# Reading an antibody interface on a helix-turn-helix domain

A surface rich in charged and polar side chains poses a chemical problem: water already suits it well. A binder must replace the water it displaces with good partners, while finding enough nonpolar surface to lie against. Our target, a helix-turn-helix domain-containing protein from Azospirillum, presents such a site, spread over helices, short strands and loops.

The target sequence is: MGDSANGRGGKPHGEALADDMLEGAEQIGAFMGLKPRQVYHLQDKLPVFQIGAKLFARKSTIVRWIAEQEGRAAQ

The starting binder is an antibody Fv: VH: QVQLVQSGAEMKKPGASVKVSCKASGYTFTDYRMHWVRQAPGQGLEWMGWISPYNGNTNYAQKFQDWVTMTRDTSINTAYMELRLRSDDTAVYYCARLVPPDSDDDDEDWGQGTLVTVSS VL: DIQMTQSPSFLSASVGDRVTITCRASQGIEKMLAWYQQKPGKAPKLLIYAADKLARGVPSRFGGSGSGTEFTLTISSLQPEDFATYYCQQLNDYPLTFGPGTKVEIK

Residues are numbered sequentially along each chain, not by an antibody convention. Binder residues are labelled VH or VL, and unlabelled residues belong to the target. All structures here are modeled, so read every effect on binding as a prediction, not a measurement. Each mutant is made from the running best and compared with it.

## The Gly52–Ala53 loop and the surface around His41

The first mutant combines VL D93E and VL Y94V. VL Asp93 only grazes Gly52 and Ala53, while VL Tyr94 lies against both and hydrogen-bonds to Gln50. The predicted effect is a looser hold on the target. The mutant cannot be placed reliably, so its contacts are unknown. Valine lacks tyrosine's reach and hydroxyl, a plausible cause, though either mutation could contribute.

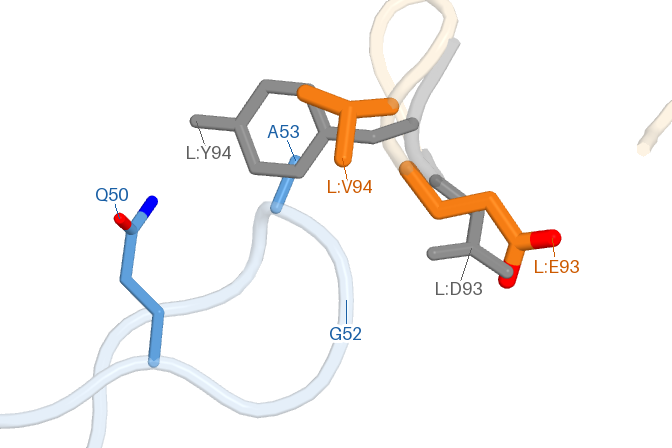
VL Y94V and D93E overlaid on the earlier pose near Gln50, Gly52 and Ala53, with old side chains gray, new ones orange and target residues blue. The close-ups each come from a single predicted structure, whose polar contacts are dashed; the text counts only contacts that most of the models share.

VH Y32A removes a ring that rests on His41. With this mutation, the binder is predicted to bind more tightly, and it becomes the running best. Alanine still touches His41, VH Thr30 gains a hydrogen bond to Lys45, and VH Asp31 reaches Leu42, although VH Asp102 loses its hydrogen bond to Tyr40. Perhaps a smaller residue lets the loop settle closer.

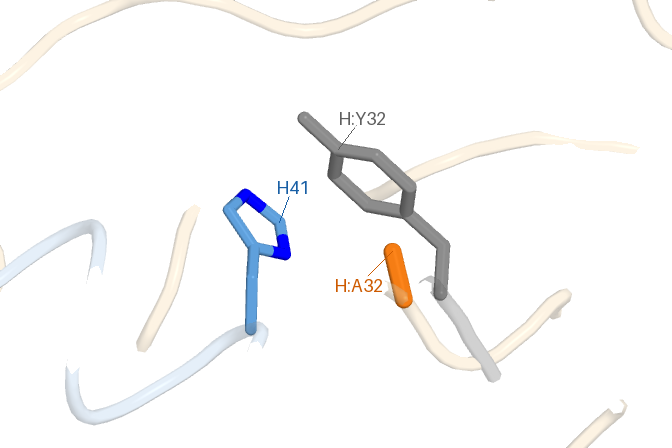
VH Y32A beside His41.

Next come VH D31N and VH P100I. VH Asp31 touches Leu42 and forms a salt bridge with Lys45, and VH Pro100 sits against Tyr40. After these mutations, the binder is expected to hold on more loosely than the running best does. Asparagine keeps the Leu42 contact but offers Lys45 only a neutral hydrogen bond, while isoleucine leaves Tyr40 and merely brushes Arg37. Either loss could explain the result.

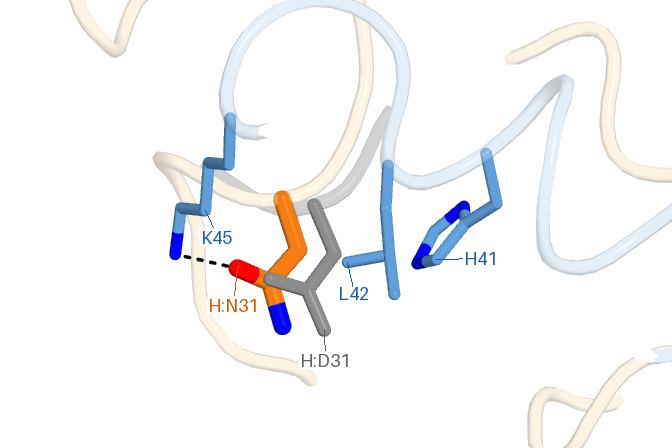
VH D31N with His41, Leu42 and Lys45.

## The face bearing Pro36, Arg37 and Tyr40

VH D102A removes a carboxylate that now makes only glancing contact with Glu26 and Pro36. The computed change in binding is essentially none, and the running best stays. Alanine settles against Pro36, and VH Asp106 replaces VH Asp105 in lying against Arg37. The aspartate side chain seems to contribute little in this design.

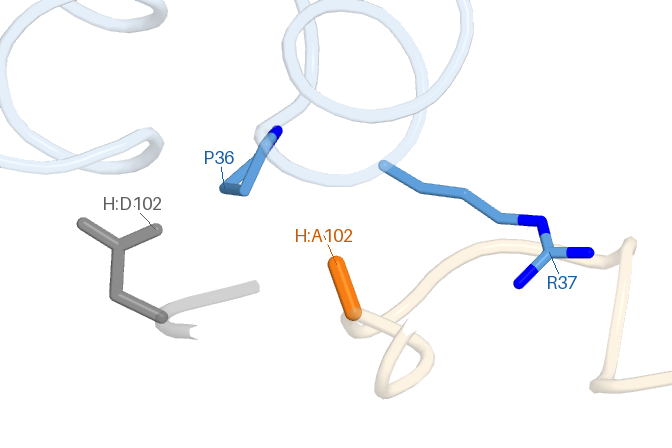
VH D102A near Pro36 and Arg37, with the old binder overlaid on the new pose.

VH P101F and VL Y94L replace a proline that contacts Tyr40 and the tyrosine that bonds to Gln50. When you put both into the binder, predicted affinity falls. Phenylalanine spreads across Ala25, Glu26, Pro36 and Arg37, and its backbone hydrogen-bonds to Arg37. Leucine, however, loses the Gln50 bond and scarcely reaches Gly52 and Ala53. Both mutants lacking VL Tyr94 have fared worse, which suggests it matters, though neither isolates it.

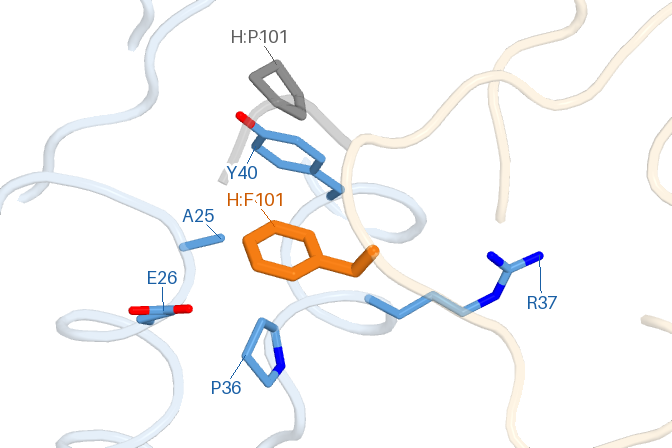
VH P101F among Ala25, Glu26, Pro36, Arg37 and Tyr40, with the old binder overlaid on the new pose.

## The polar patch of Gln43, Asp44 and Gln50

Now consider VH R33K. VH Arg33 lies along Gln43, hydrogen-bonds to it and to Gln50, and forms a salt bridge with Asp44. The predicted effect is a far looser hold. No dependable pose emerges. Lysine keeps the positive charge, so the likely issue is geometry: arginine's broad, flat guanidinium group can serve acceptors that a compact amine cannot span.

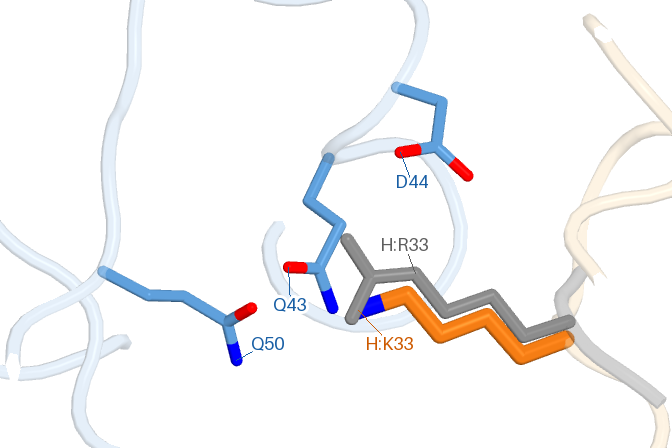
VH R33K overlaid on the earlier pose near Gln43, Asp44 and Gln50.

The next mutant pairs VH R33K, at that same polar patch, with VH A32Q, where alanine touches His41. With both, the binder is predicted to bind far less tightly. Its position is again uncertain. Since the lysine alone does comparable harm, we learn only that glutamine does not rescue it.

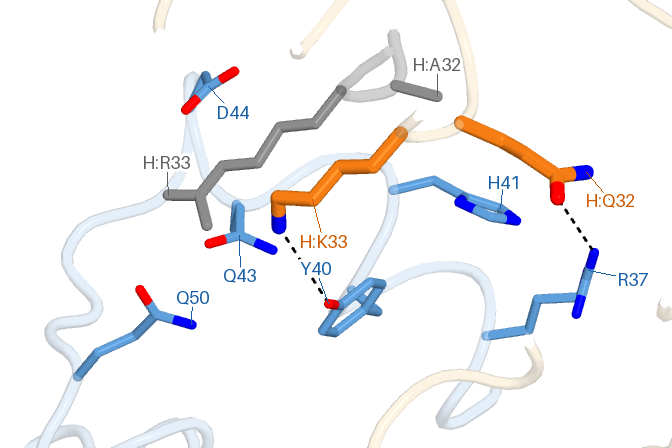
VH R33K and A32Q with Arg37, Tyr40, His41, Gln43, Asp44 and Gln50.

## The flanks at Lys45 and Lys54

VH D31E lengthens the acid that meets Leu42 and Lys45. It comes with VL N92I, at a residue whose backbone hydrogen-bonds to that of Ala53. After these mutations, the binder is expected to hold on more tightly than the running best does, and both are carried forward.

Isoleucine keeps the backbone bond, which needs no particular side chain. Glutamate only skims Tyr40 and His41, and the VH Thr30 bond to Lys45 and the VH Ala32 contact with His41 disappear. Elsewhere, VH Pro101 reaches Ala53 and VH Asp102 regains its bond to Tyr40. These mixed changes do not clearly explain the gain.

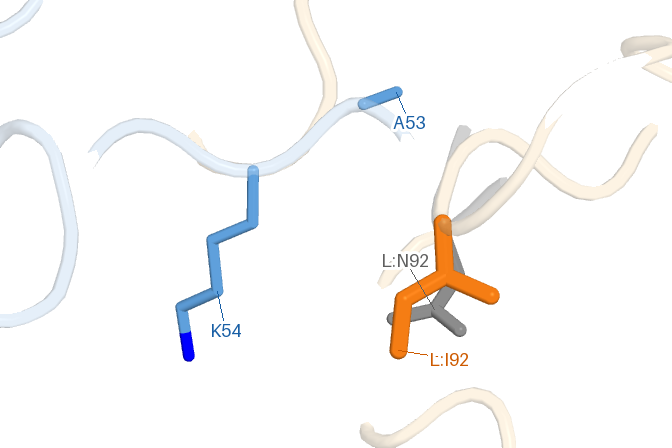
VL N92I beside Ala53 and Lys54.

VH Y54W and VH P101W introduce large rings. VH Tyr54 lies against Asp44 and Lys45, and VH Pro101 against Tyr40 and Ala53. The computed change in binding is a decrease. VH Trp54 keeps the old contacts and adds a hydrogen bond to the Asp44 backbone, while VH Trp101 covers Pro36, Arg37 and Tyr40. But the pose shifts, and VH Asp102 loses its bonds to Tyr40 and the Ala25 backbone. The added bulk may disturb more than it contributes.

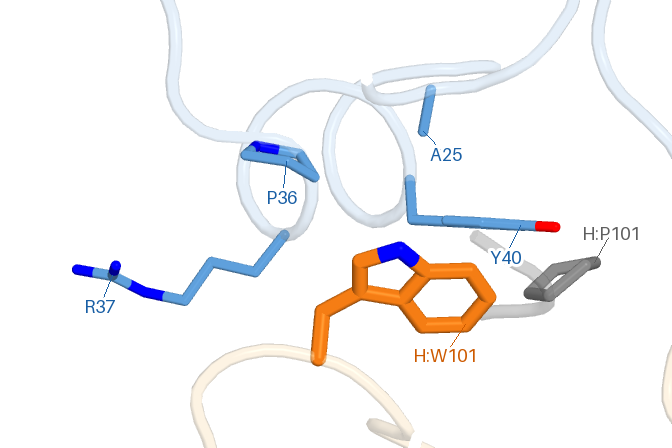
VH P101W near Ala25, Pro36, Arg37 and Tyr40, with the old binder overlaid on the new pose.

VH R33Q alters the partner of Gln43, Asp44 and Gln50, and VL I92S alters the residue bonded to the Ala53 backbone. When you put both into the binder, predicted affinity falls sharply. The modeling finds no trustworthy arrangement. Glutamine has neither arginine's charge nor its length, making it the likelier cause, though serine may share the responsibility.

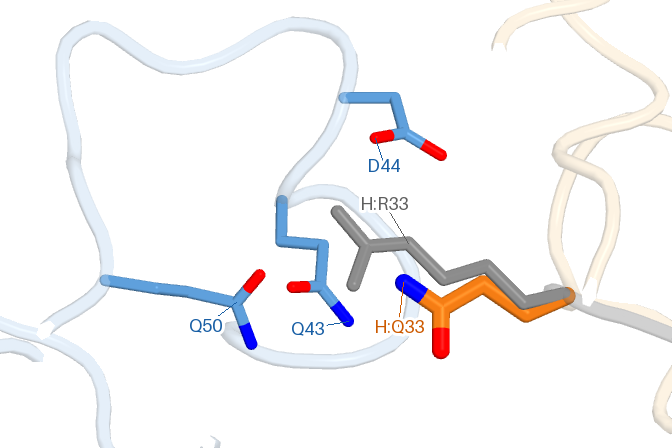
VH R33Q overlaid on the earlier pose near Gln43, Asp44 and Gln50.

Next are VH A32G and VL M32Y. VH Ala32 now has no lasting target contact, and VL Met32 lies against Lys54. The predicted effect is a tighter hold, and this mutant becomes the running best. Glycine forms a backbone-to-backbone hydrogen bond with His41, and VH Arg97 also bonds to His41. VL Tyr32 and VL Ile92 both contact Lys54. Glycine may permit a closer approach, while a ring suits lysine's hydrocarbon stem, but the two contributions cannot be separated.

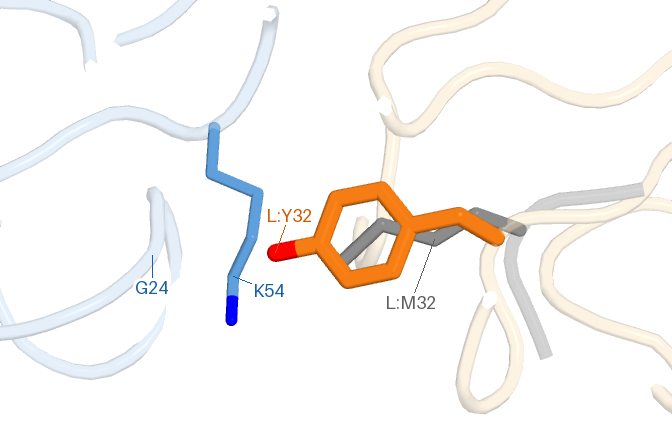
VL M32Y with Gly24 and Lys54.

VL Y32N and VL I92N replace both of those neighbors of Lys54, the second also bonded to the Ala53 backbone. With these mutations, the binder is predicted to bind less tightly. The backbone bond survives, but VL Asn32 hardly reaches Lys54 and VL Asn92 no longer lies against it. Short amides probably cover the lysine stem poorly.

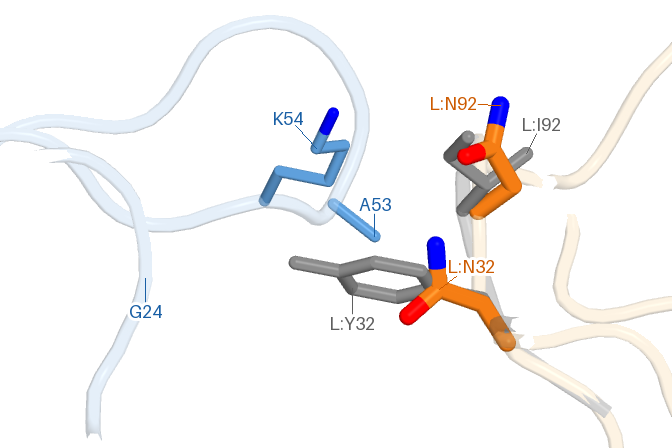
VL I92N and Y32N near Gly24, Ala53 and Lys54.

## The third VH loop and its neighbors

VH P101T replaces a proline touching Tyr40, and VH E108G removes an acid with no lasting target contact. After these mutations, the binder is expected to hold on more tightly than the running best does, and both are kept. Threonine contacts Pro36, Arg37 and Tyr40, VH Val99 meets Tyr40 and His41, and VH Glu31 lies against Lys45, although VH Asp105 loses its salt bridge with Arg37. Threonine touches the same residues that tryptophan did, perhaps with less crowding. Glycine still makes no steady contact, but could help by relaxing the loop.

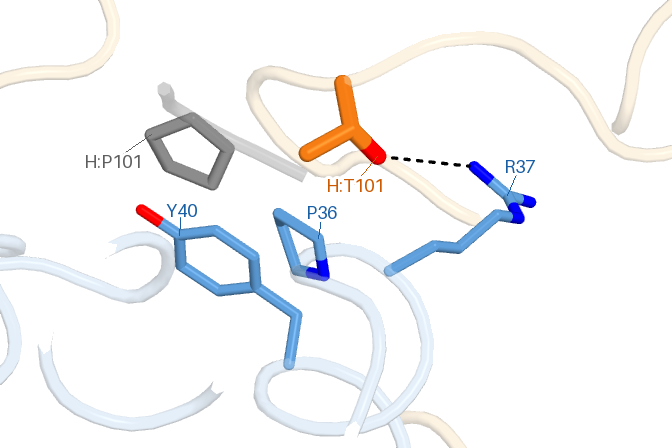
VH P101T against Pro36, Arg37 and Tyr40, with the old binder overlaid on the new pose.

VH V99R and VH S103Y change the valine against Tyr40 and His41 and a serine that just brushes Arg37. The computed change in binding is a large decrease. Tyrosine gains contact with Pro36, Arg37 and Tyr40, but arginine finds no stable partner. VH Thr30 and VH Glu31 also lose contacts with Lys45. Losing valine's snug fit and adding positive charge near Arg37 are plausible causes, as is crowding by the ring.

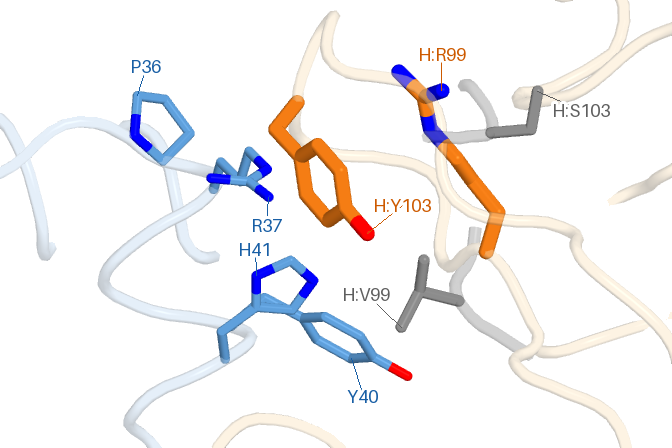
VH S103Y and V99R near Pro36, Arg37, Tyr40 and His41, with the old binder overlaid on the new pose.

VH D102R replaces a residue whose backbone now hydrogen-bonds to Arg37, and VL Y32D replaces the ring against Lys54. When you put both into the binder, predicted affinity falls steeply. Aspartate forms a salt bridge with Lys54, but arginine makes no steady contact, and VH Thr101 and VH Asp104 no longer lie against Arg37. Repulsion from Arg37 may unsettle the loop, and an exposed salt bridge may be a poor substitute for the ring.

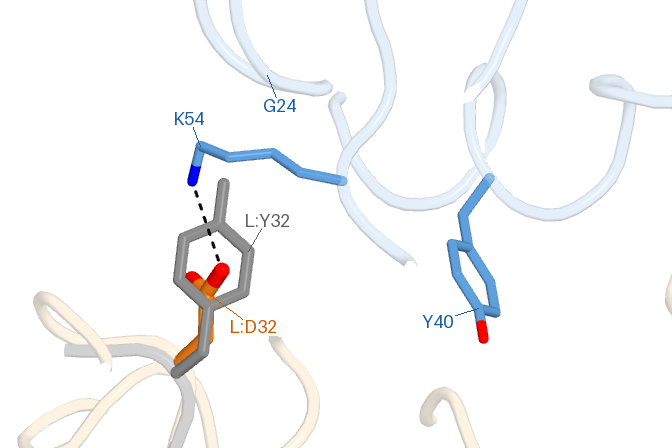
VL Y32D with Gly24, Tyr40 and Lys54.

VH R33K now appears with VH S103A. The arginine still engages Gln43, Asp44 and Gln50, and the serine grazes Arg37. The predicted effect is a looser hold. This time there is a pose to inspect: lysine keeps the Gln43 hydrogen bond and the Asp44 salt bridge but misses Gln50. Alanine has no steady contact, and VH Thr30 and VH Glu31 again lose contacts with Lys45. This fits the idea that lysine does only part of arginine's job.

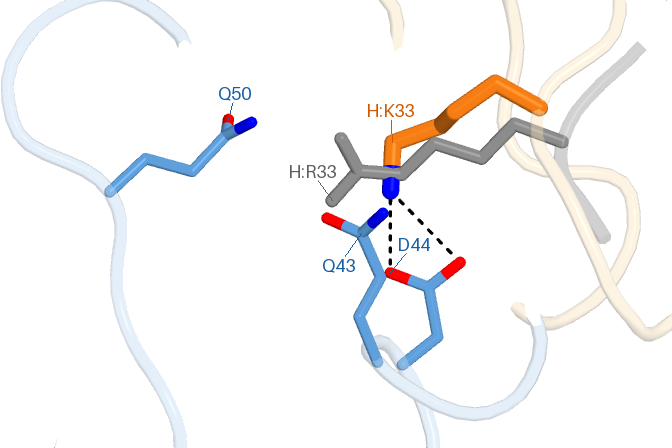
VH R33K with Gln43, Asp44 and Gln50.

## The whole interface

The best design overall carries VH D31E, Y32G, P101T and E108G, with VL M32Y and N92I. It is predicted to bind far more tightly than the starting Fv, and its interface is modeled with confidence.

Its sequence is: VH: QVQLVQSGAEMKKPGASVKVSCKASGYTFTEGRMHWVRQAPGQGLEWMGWISPYNGNTNYAQKFQDWVTMTRDTSINTAYMELRLRSDDTAVYYCARLVPTDSDDDDGDWGQGTLVTVSS VL: DIQMTQSPSFLSASVGDRVTITCRASQGIEKYLAWYQQKPGKAPKLLIYAADKLARGVPSRFGGSGSGTEFTLTISSLQPEDFATYYCQQLIDYPLTFGPGTKVEIK

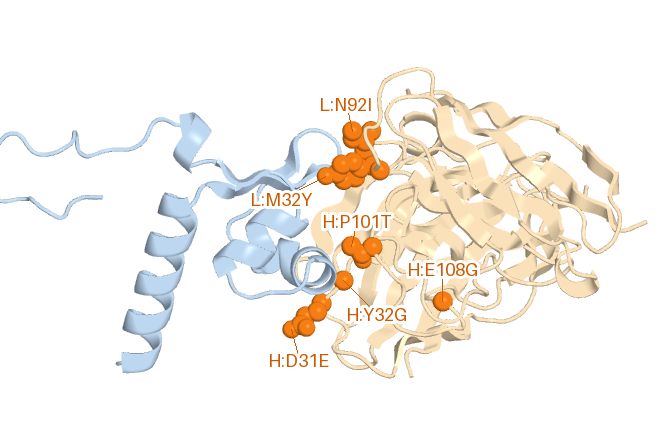
The final complex, with the target pale blue, the binder pale orange and side chains that differ from the start as orange spheres.

What does this target want? The predictions most clearly favor arginine at VH 33, spanning Gln43, Asp44 and Gln50. Beside it they favor a very small residue at VH 32, letting the backbone approach His41, and an acid at VH 31, which forms a salt bridge with Lys45 in the final model.

The remaining preferences rest mostly on paired mutations and are less certain. Compact side chains at VH 99 to 101 suit the face running from Pro36 to His41, while VH Asp104 and VH Asp109 balance the charge of Arg37. Tyrosine at VL 94 supplies a hydrogen bond to Gln50 and a ring against Gly52 and Ala53. Tyrosine at VL 32 and isoleucine at VL 92 cover the stem of Lys54, whose charge is met by VL Glu30.

The predictions argue against replacing VH Arg33, even with lysine, and against short polar residues at VL 32 and 92. They also disfavor mutants with large rings or extra arginines in the third VH loop, even when those rings make new contacts.